# A minibinder interface with an anti-sigma factor antagonist

The site on this anti-sigma factor antagonist, from a Syntrophomonadaceae bacterium, combines small and nonpolar side chains with long, positively charged arginines and lysine. A binder has to cover the first group without burying the charges of the second unpaired. All structures and changes in binding described here are computed, and none is confirmed by measurement.

Target sequence: MILEFNSAREILLVRIKGEMDMATAGQIRQSIDNRLQQEKIRYLLLDLSGVTFIDSSGIGVILGRYRNLNRTGGKAAIIKPQVVVKRVLETAGLQKLIPICDNEGECLRLLTGANH

Starting 86-residue minibinder: PRARVRYLMRRFRRLIADDDDDDEEIIALADFYIQVLFFVYDDDDDDESNEDDEEILIILLEHFIPVLEELKRRGRRRRRRRRRRR

The predicted pose of the binder on its target:
């Protein structure tokens, strides 16, 4: 499981590679939270293109970060989930809370309200 | 919103407790939904009755309940058809 972070202008992009499950969820959660504490982030973009598996614990990591951002006026989005992962996200109903996009630009435009 | 969450949680709890005829797929999905709700709360050290958190729960439960109800309906129809074809 590999995490890559990029940030600029209150946007944090987190690229996740591997599995999001009981074995990895705690580390993923803590790494994202540490980064959110270090910087003023309004928009969290989760790039799931490298994620091959997700279960309820991985869903919880995403929802927990969304909830925390939502409390402070921030927003989250999910980018490029693979088909199997996207189905799990939709089974959990996440598309009703969090935009799921095919690319980074699409999500950023939706979150910032920029006209597209 | 707090009263709506209590209502939906009560409906959800009744739905998953009434599992006499559920097949393994329905039980697994219910367990998955229980775990999702649990993990949302597990990350929260603060008051669980926040208005924004309640809106999230409403949206999730309004998704979970109809999905489970439909699967249970389909499972009951399948079991009834099989028992009648003896």
């Amino acid at each position: 499981m590999i995490l890559e972070f990029n940030s600029a202008r209150e946007i944090l992009l987190v690229r996740i590679k591997g599995e999001m499950d009981m074995a990895t969820a705690g580390q993923i959660r803590q790494s994202i939270d540490n980064r959110l504490q270090q910087e003023k982030i309004r928009y969290l973009l989760l790039d799931l293109s490298g994620v091959t598996f997700i279960d309820s614990s991985g869903i919880g990591v995403i929802l927990g970060r969304y909830r925390n951002l939502n409390r402070t006026g921030g927003k989250a989005a999910i980018i490029k989930p693979q088909v199997v992962v996207k189905r799990v996200l939709e089974t959990a109903g996440l598309q009703k809370l969090i935009p799921i996009c095919d690319n980074e630009g699409e999500c950023l435009r939706l979150l910032t309200g920029a006209n597209h | 919103p707090r009263a709506r969450v209590r209502y939906l949680m009560r409906r959800f709890r009744r739905l998953i407790a009434d599992d006499d005829d559920d097949d393994e797929e329905i039980i697994a999905l219910a367990d998955f939904y229980i775990q999702v709700l649990f993990f949302v709360y597990d990350d929260d050290d603060d008051d669980e009755s926040n208005e924004d958190d309640e809106e999230i729960l409403i949206i999730l439960l309004e998704h979970f309940i109809p999905v489970l109800e439909e699967l249970k309906r389909r499972g009951r129809r399948r079991r009834r058809r099989r028992r009648r074809r003896r």

In the starting model, binder helix 2 lays Phe32, Val36 and Phe39 around target Ser56, while binder Asp43 pairs with target Arg29 and Arg65. Helix 3 brings binder Ile56, Ile59 and Leu60 against target Leu97. Each variant is built from and compared with the template, the best design so far. Swaps are always in the binder, and target residues are identified as such.

## Across the contact helices

Under Gln35→Glu, Tyr41→Trp and Ile56→Arg, the interface is predicted to become much weaker. No reliable pose emerges. In the template, Gln35 rests on target Ser56, Tyr41 has no stable contact, and Ile56 sits against target Tyr66, Arg67 and Leu97. Arginine at 56 would put a positive charge in a partly nonpolar niche beside another arginine, a plausible cause, though not an isolated one.

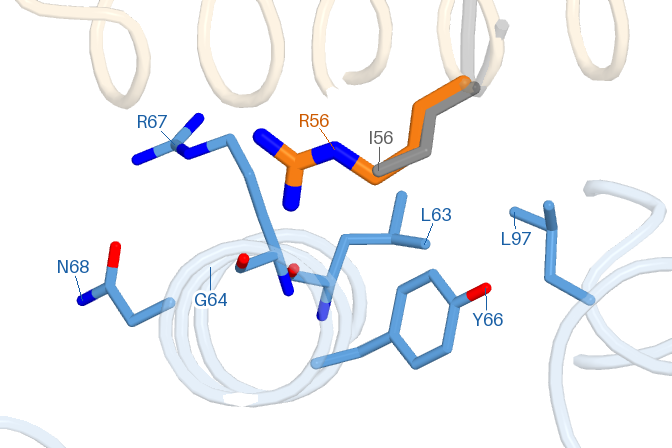
Ile56→Arg laid onto the template's pose near target Tyr66, Arg67 and Leu97, with the old side chain gray, the new one orange and target residues blue. These views use one predicted model apiece and draw its polar contacts as dashes; the discussion ignores those that don't recur across predictions.

With Asp31→Leu, Asp43→Gly and Asp52→Thr, predicted binding suffers severely. This variant also cannot be placed with confidence. Glycine removes the carboxylate that pairs with target Arg29 and Arg65 and may loosen helix 2. Asp31 has no stable contact and Asp52 only grazes target Asn70 and Arg71, but their replacement may also contribute.

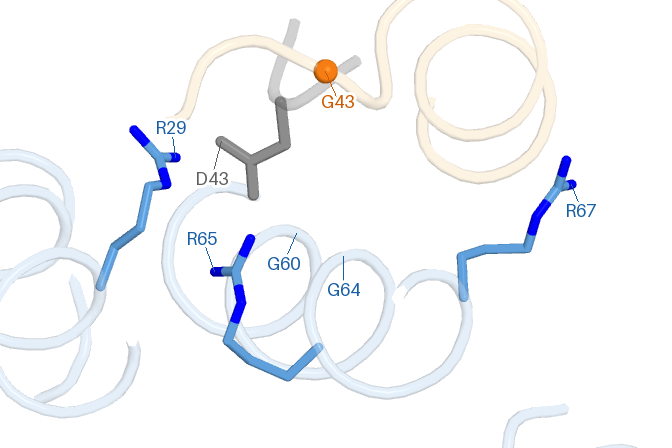
Asp43→Gly with target Arg29, Arg65 and Arg67.

Introduce Ile34→Arg, Gln35→Ala and Asn50→Asp, and the result is essentially no shift in computed binding. Position 34 stays out of contact, and alanine gives up most of the packing on target Ser56. In the loop, Asp50 gains a salt bridge to target Arg71, while binder His63 adds a hydrogen bond to target Lys96. Gains and losses may cancel, and the template stands.

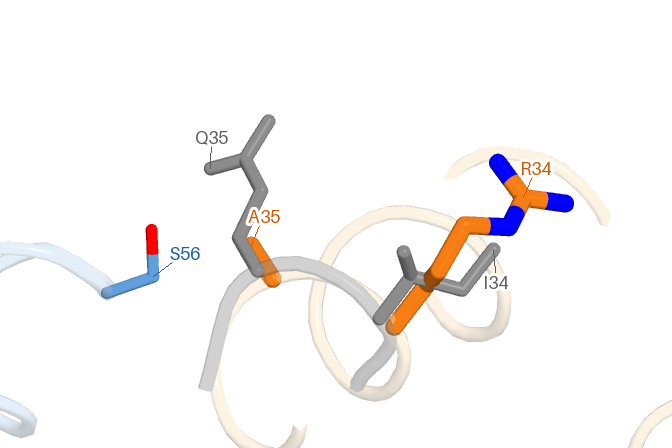
Gln35→Ala and Ile34→Arg with target Ser56.

## Helix 2 against target Val88, Thr91 and Ala92

The Phe32→Leu, Tyr33→Phe and Ile59→Val variant looks like a step backward in the model. Phe32 spans target Ser56, Val88, Thr91 and Ala92, whereas leucine reaches only the serine. Phe33 still lies against target Thr91 but lacks the hydroxyl that bonds to its backbone. Val59 keeps its partners, although binder Ile56 loses target Leu97. Either helix 2 swap could explain the decline.

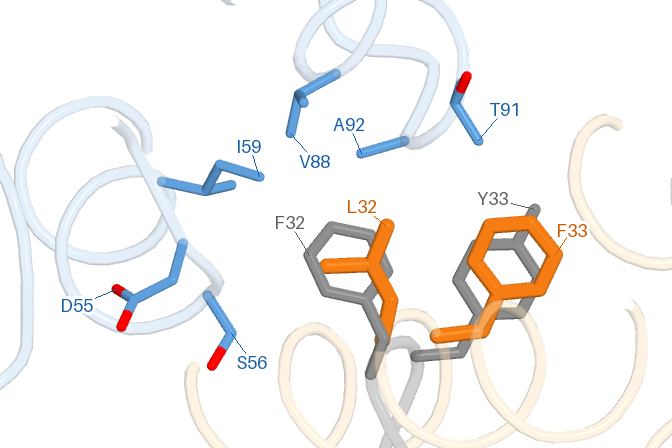
Phe32→Leu and Tyr33→Phe with target Ser56, Val88, Thr91 and Ala92.

Under Phe32→Val, Leu37→Ile and Ile59→Val, the interface is expected to weaken greatly. Val32 holds none of the ring's contacts, position 37 remains off the interface, and Val59 still meets target Lys96 and Leu97. The likeliest cause lies at 32, where valine is both short and, being β-branched, less suited to a helix.

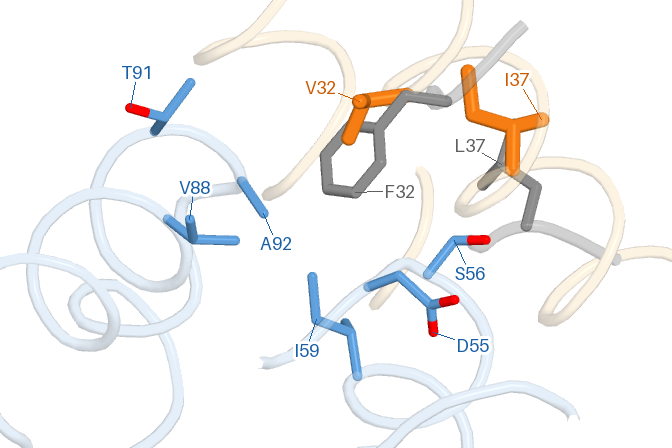
Phe32→Val and Leu37→Ile with target Ser56, Val88, Thr91 and Ala92.

## Helix 3 and the basic rim

With Gln35→Ala, Asp53→Ser and Pro66→Glu, predicted binding improves. Glu66 forms a salt bridge with target Lys96 where proline had no stable contact, and removing proline may also steady helix 3. Ser53 gives up a salt bridge to target Arg71, and Ala35 only brushes target Ser56. Elsewhere, Phe32 gains target Ile59, Phe39 gains target Met22 and Asp43 pairs with target Arg67. Binder Ile59 loses target Lys96, and His63 loses its bond to the backbone of target Glu90. Glu66 is an attractive explanation, but it is not tested alone. All three swaps enter the template.

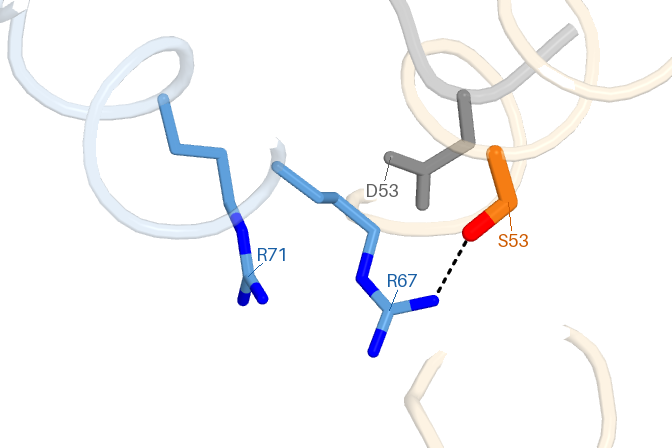
Asp53→Ser with target Arg67 and Arg71.

## Helix 2 over target Ser56

Introduce Phe32→Leu, Val36→Ser and Ser49→Tyr, and what follows is a steep decline in modelled binding. Leu32 loses target Val88, Ser36 abandons valine's packing on target Ser56 and Ile59, and Tyr49 lets go of target Arg71. Tyr33 also disengages from target Thr91, and new contacts at Phe39 do not compensate. A small polar residue at 36 probably leaves nonpolar surface poorly covered.

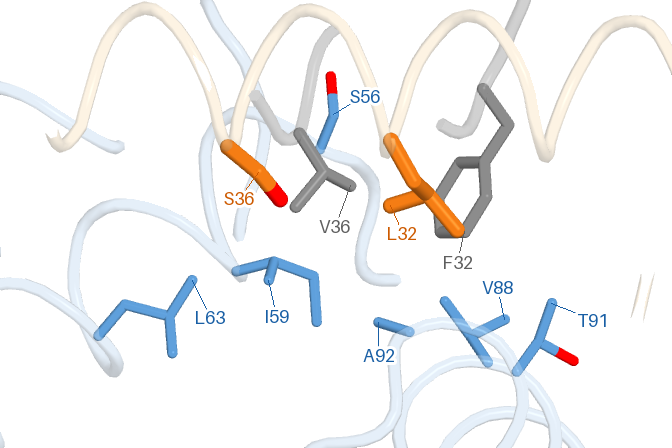
Phe32→Leu and Val36→Ser with target Ser56, Ile59, Val88 and Thr91.

The Ala35→Asn, Phe39→Met and Ile59→Trp variant looks like a large predicted setback. Phe39 covers target Met22, Ser56 and Ser57, of which methionine retains only the last. Asn35, like alanine, scarcely reaches the target. Trp59 adds target Lys96, but binder Ile56 and Leu60 both lose target Leu97, suggesting that the bulky indole displaces its neighbours.

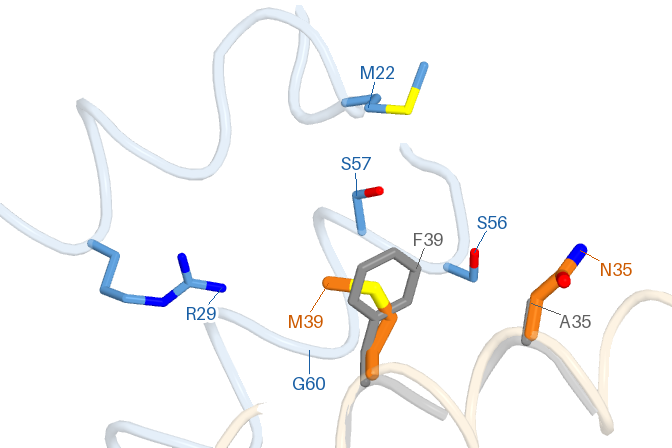
Phe39→Met and Ala35→Asn with target Met22, Ser56 and Ser57.

Under Phe32→Tyr, Phe39→Gln and Asp52→Glu, the modelled interface becomes neither clearly stronger nor weaker. Tyr32 keeps most of the ring's packing, losing target Ile59 but hydrogen-bonding to the backbone of target Val88. Gln39 lies along target Ser56, Ser57 and Gly60, and the longer Glu52 reaches target Arg67 and Arg71. A ring at 39 thus appears dispensable in this combination. The swaps are not retained.

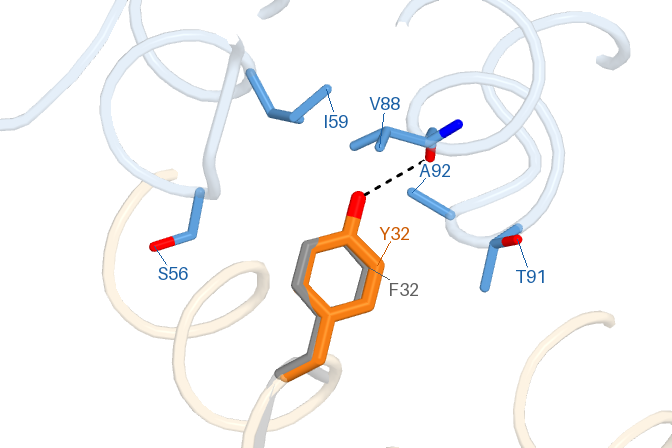
Phe32→Tyr with target Ser56, Ile59, Val88, Thr91 and Ala92.

With Phe32→Leu, Ala35→Gly and Phe39→Met, computed binding suffers. Leu32 keeps only target Ser56 and Val88, and Met39 meets only target Gly60. Gly35 still grazes target Ser56 but may make the helix more flexible. Thinner packing along helix 2 seems to outweigh a new salt bridge between binder Asp52 and target Arg71.

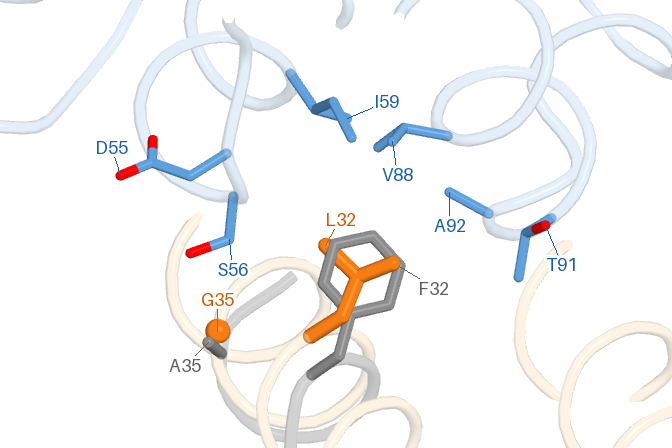
Phe32→Leu and Ala35→Gly with target Ser56, Ile59, Val88 and Ala92.

## The start of helix 3 and positions outside the contact face

Introduce Asn50→Asp, Asp52→Val and Ser53→Met, and the result is an improvement in predicted binding. Asp50 forms a salt bridge with target Arg71 that asparagine lacks. Where Asp52 hardly reached the surface, Val52 nestles against target Arg67, Asn70 and Arg71, plausibly using the nonpolar stems of those side chains. Met53, like serine, only brushes target Arg67. Binder Ile59 regains target Lys96, and His63 again bonds to the backbone of target Glu90. The three swaps pass into the template together.

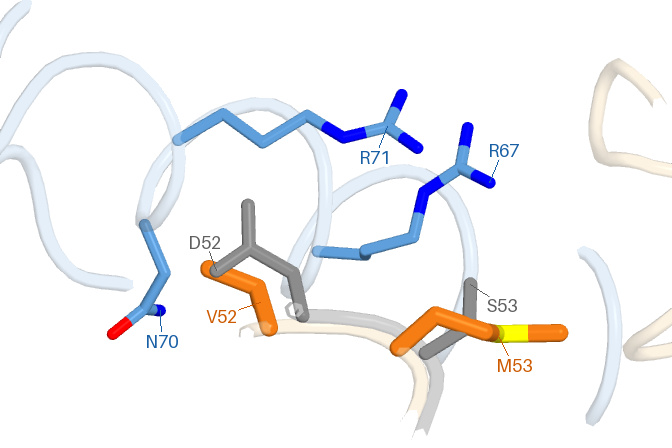
Asp52→Val and Ser53→Met with target Arg67, Asn70 and Arg71.

The Phe12→Met, Ile34→Arg and Met53→Ser variant looks like a loss in computed binding. Positions 12, in helix 1, and 34 have no stable target contact before or after. Ser53 gains a hydrogen bond to target Arg71, but Val52 loses target Arg67 and binder Ile59 loses target Lys96. Met53 may support neighbouring packing, or the other swaps may disturb the binder's fold.

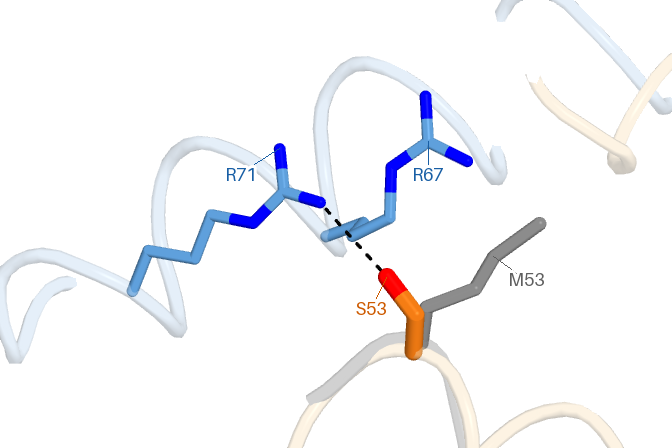
Met53→Ser with target Arg67 and Arg71.

Under Ala30→Leu, Ile34→Arg and Val52→Thr, the interface is predicted to become far weaker. Threonine resembles valine in shape but replaces a methyl with a hydroxyl, and it keeps target Asn70 while losing both arginines. Positions 30 and 34 remain out of contact, yet nearby Tyr33 loses target Thr91 and Val36 loses target Ser56. Both added polarity at 52 and a shift of helix 2 may contribute.

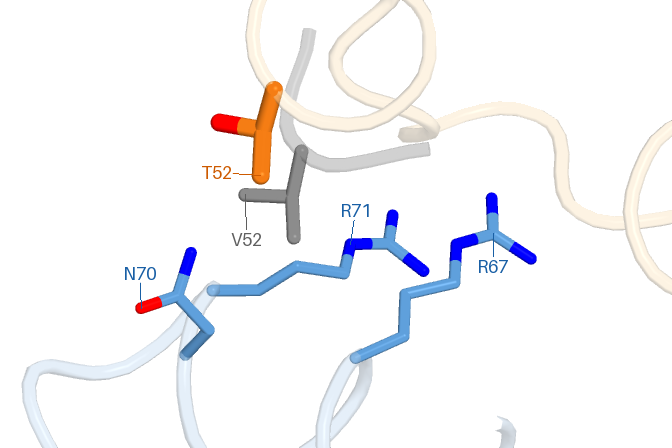
Val52→Thr with target Arg67, Asn70 and Arg71.

With Arg6→Leu, Asp31→Leu and Met53→Ser, modelled binding suffers heavily. No dependable pose is found. In the template, Arg6 and Asp31 have no stable target contact and Met53 only skims target Arg67, so the contacts do not explain a loss this large.

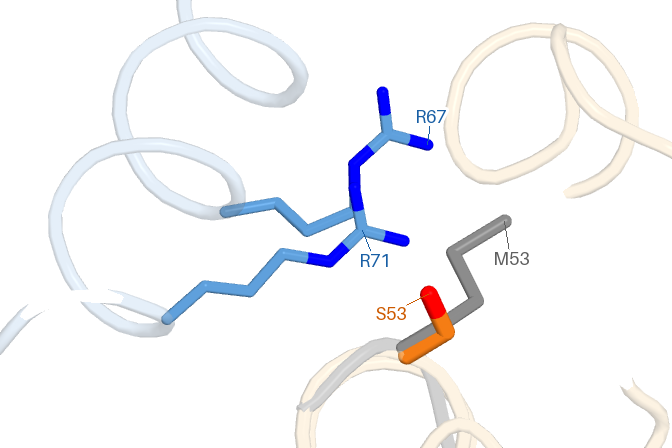
Met53→Ser beside target Arg67 and Arg71.

Introduce Leu15→Ala, Asp31→Leu and Met53→Ser, and expected binding declines sharply. The pose is again unresolved. Leu15 lies in helix 1 without a stable target contact, so shortening it could act through the fold. The recurrence of Asp31→Leu suggests that exchanging this charge for a hydrophobic side chain carries an indirect cost.

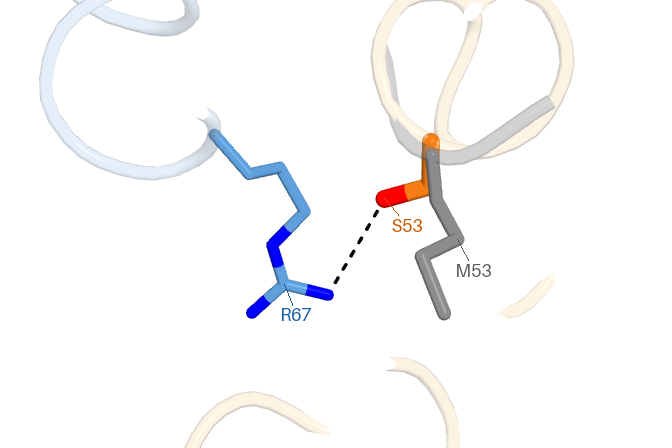
Met53→Ser with target Arg67.

The Asp31→Leu, Val52→Thr and Arg74→Tyr variant looks like a major step backward in the prediction. It too lacks a reliable pose. Val52's packing on target Arg67, Asn70 and Arg71 is at stake, whereas Arg74 has no stable contact to lose. Every variant carrying Leu31 behaves this way, which implicates that swap without isolating it.

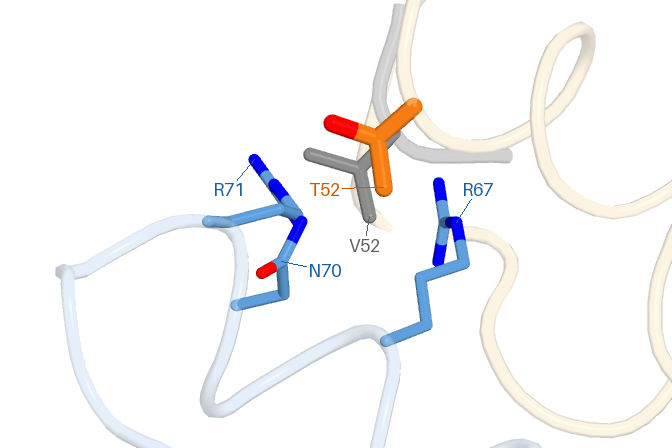
Val52→Thr beside target Arg67, Asn70 and Arg71.

## The aromatic face of helix 2

Under Phe32→Tyr, Ala35→Ile and Phe39→Leu, the computed interface becomes much weaker. Tyr32 again bonds to the backbone of target Val88 but no longer packs against that residue or target Ile59. Ile35 settles on target Ser56, Leu39 trades target Met22 and Ser57 for Gly60, and binder Asp44 loses its packing on target Arg67. Since Tyr32 is tolerated in an earlier variant, Ile35, Leu39 or the combination is the more probable cause.

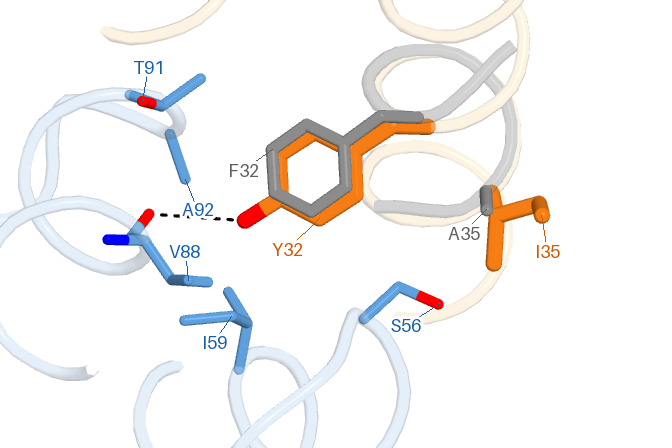
Phe32→Tyr and Ala35→Ile with target Ser56, Ile59, Val88 and Thr91.

## The whole interface

The best design carries Gln35→Ala, Asn50→Asp, Asp52→Val, Asp53→Met (by way of serine) and Pro66→Glu. It is predicted to bind far better than the start, with a confidently modelled interface.

Final sequence: PRARVRYLMRRFRRLIADDDDDDEEIIALADFYIAVLFFVYDDDDDDESDEVMEEILIILLEHFIEVLEELKRRGRRRRRRRRRRR

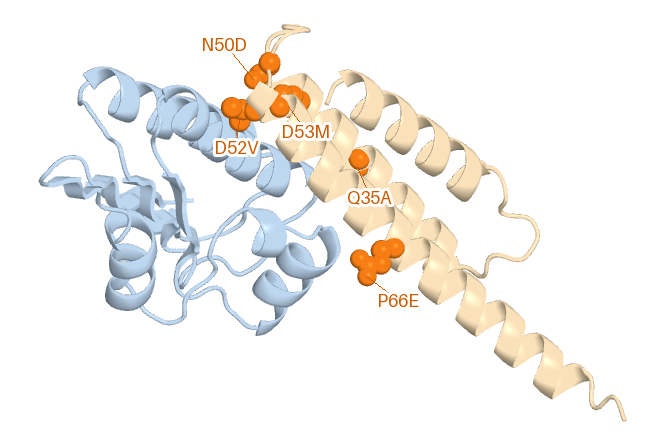
The final complex, with the target pale blue, the binder pale orange and side chains that differ from the start as orange spheres.

The predictions favor a nonpolar centre with acidic edges, although each preference is inferred from swaps made in groups. On binder helix 2, they favor an aromatic ring at 32, a tyrosine at 33 to bond to the backbone of target Thr91, and valine at 36. Alanine suffices at 35. Phenylalanine serves at 39, with glutamine tolerated in one combination. On helix 3, aliphatic side chains at 56, 59 and 60 cover target Leu97, His63 bonds to the backbone of target Glu90, Thr91 and Gly93, and Val52 lies against target Arg67 and Arg71. Binder carboxylates at 43, 44, 50 and 66 pair with the surrounding target arginines and Lys96.

The predictions disfavor variants with smaller aliphatic residues at 32, methionine or leucine at 39, serine at 36, glycine at 43, threonine at 52, arginine at 56 or tryptophan at 59. They also consistently disfavor variants with leucine at 31, even though the aspartate it replaces has no stable contact with the target.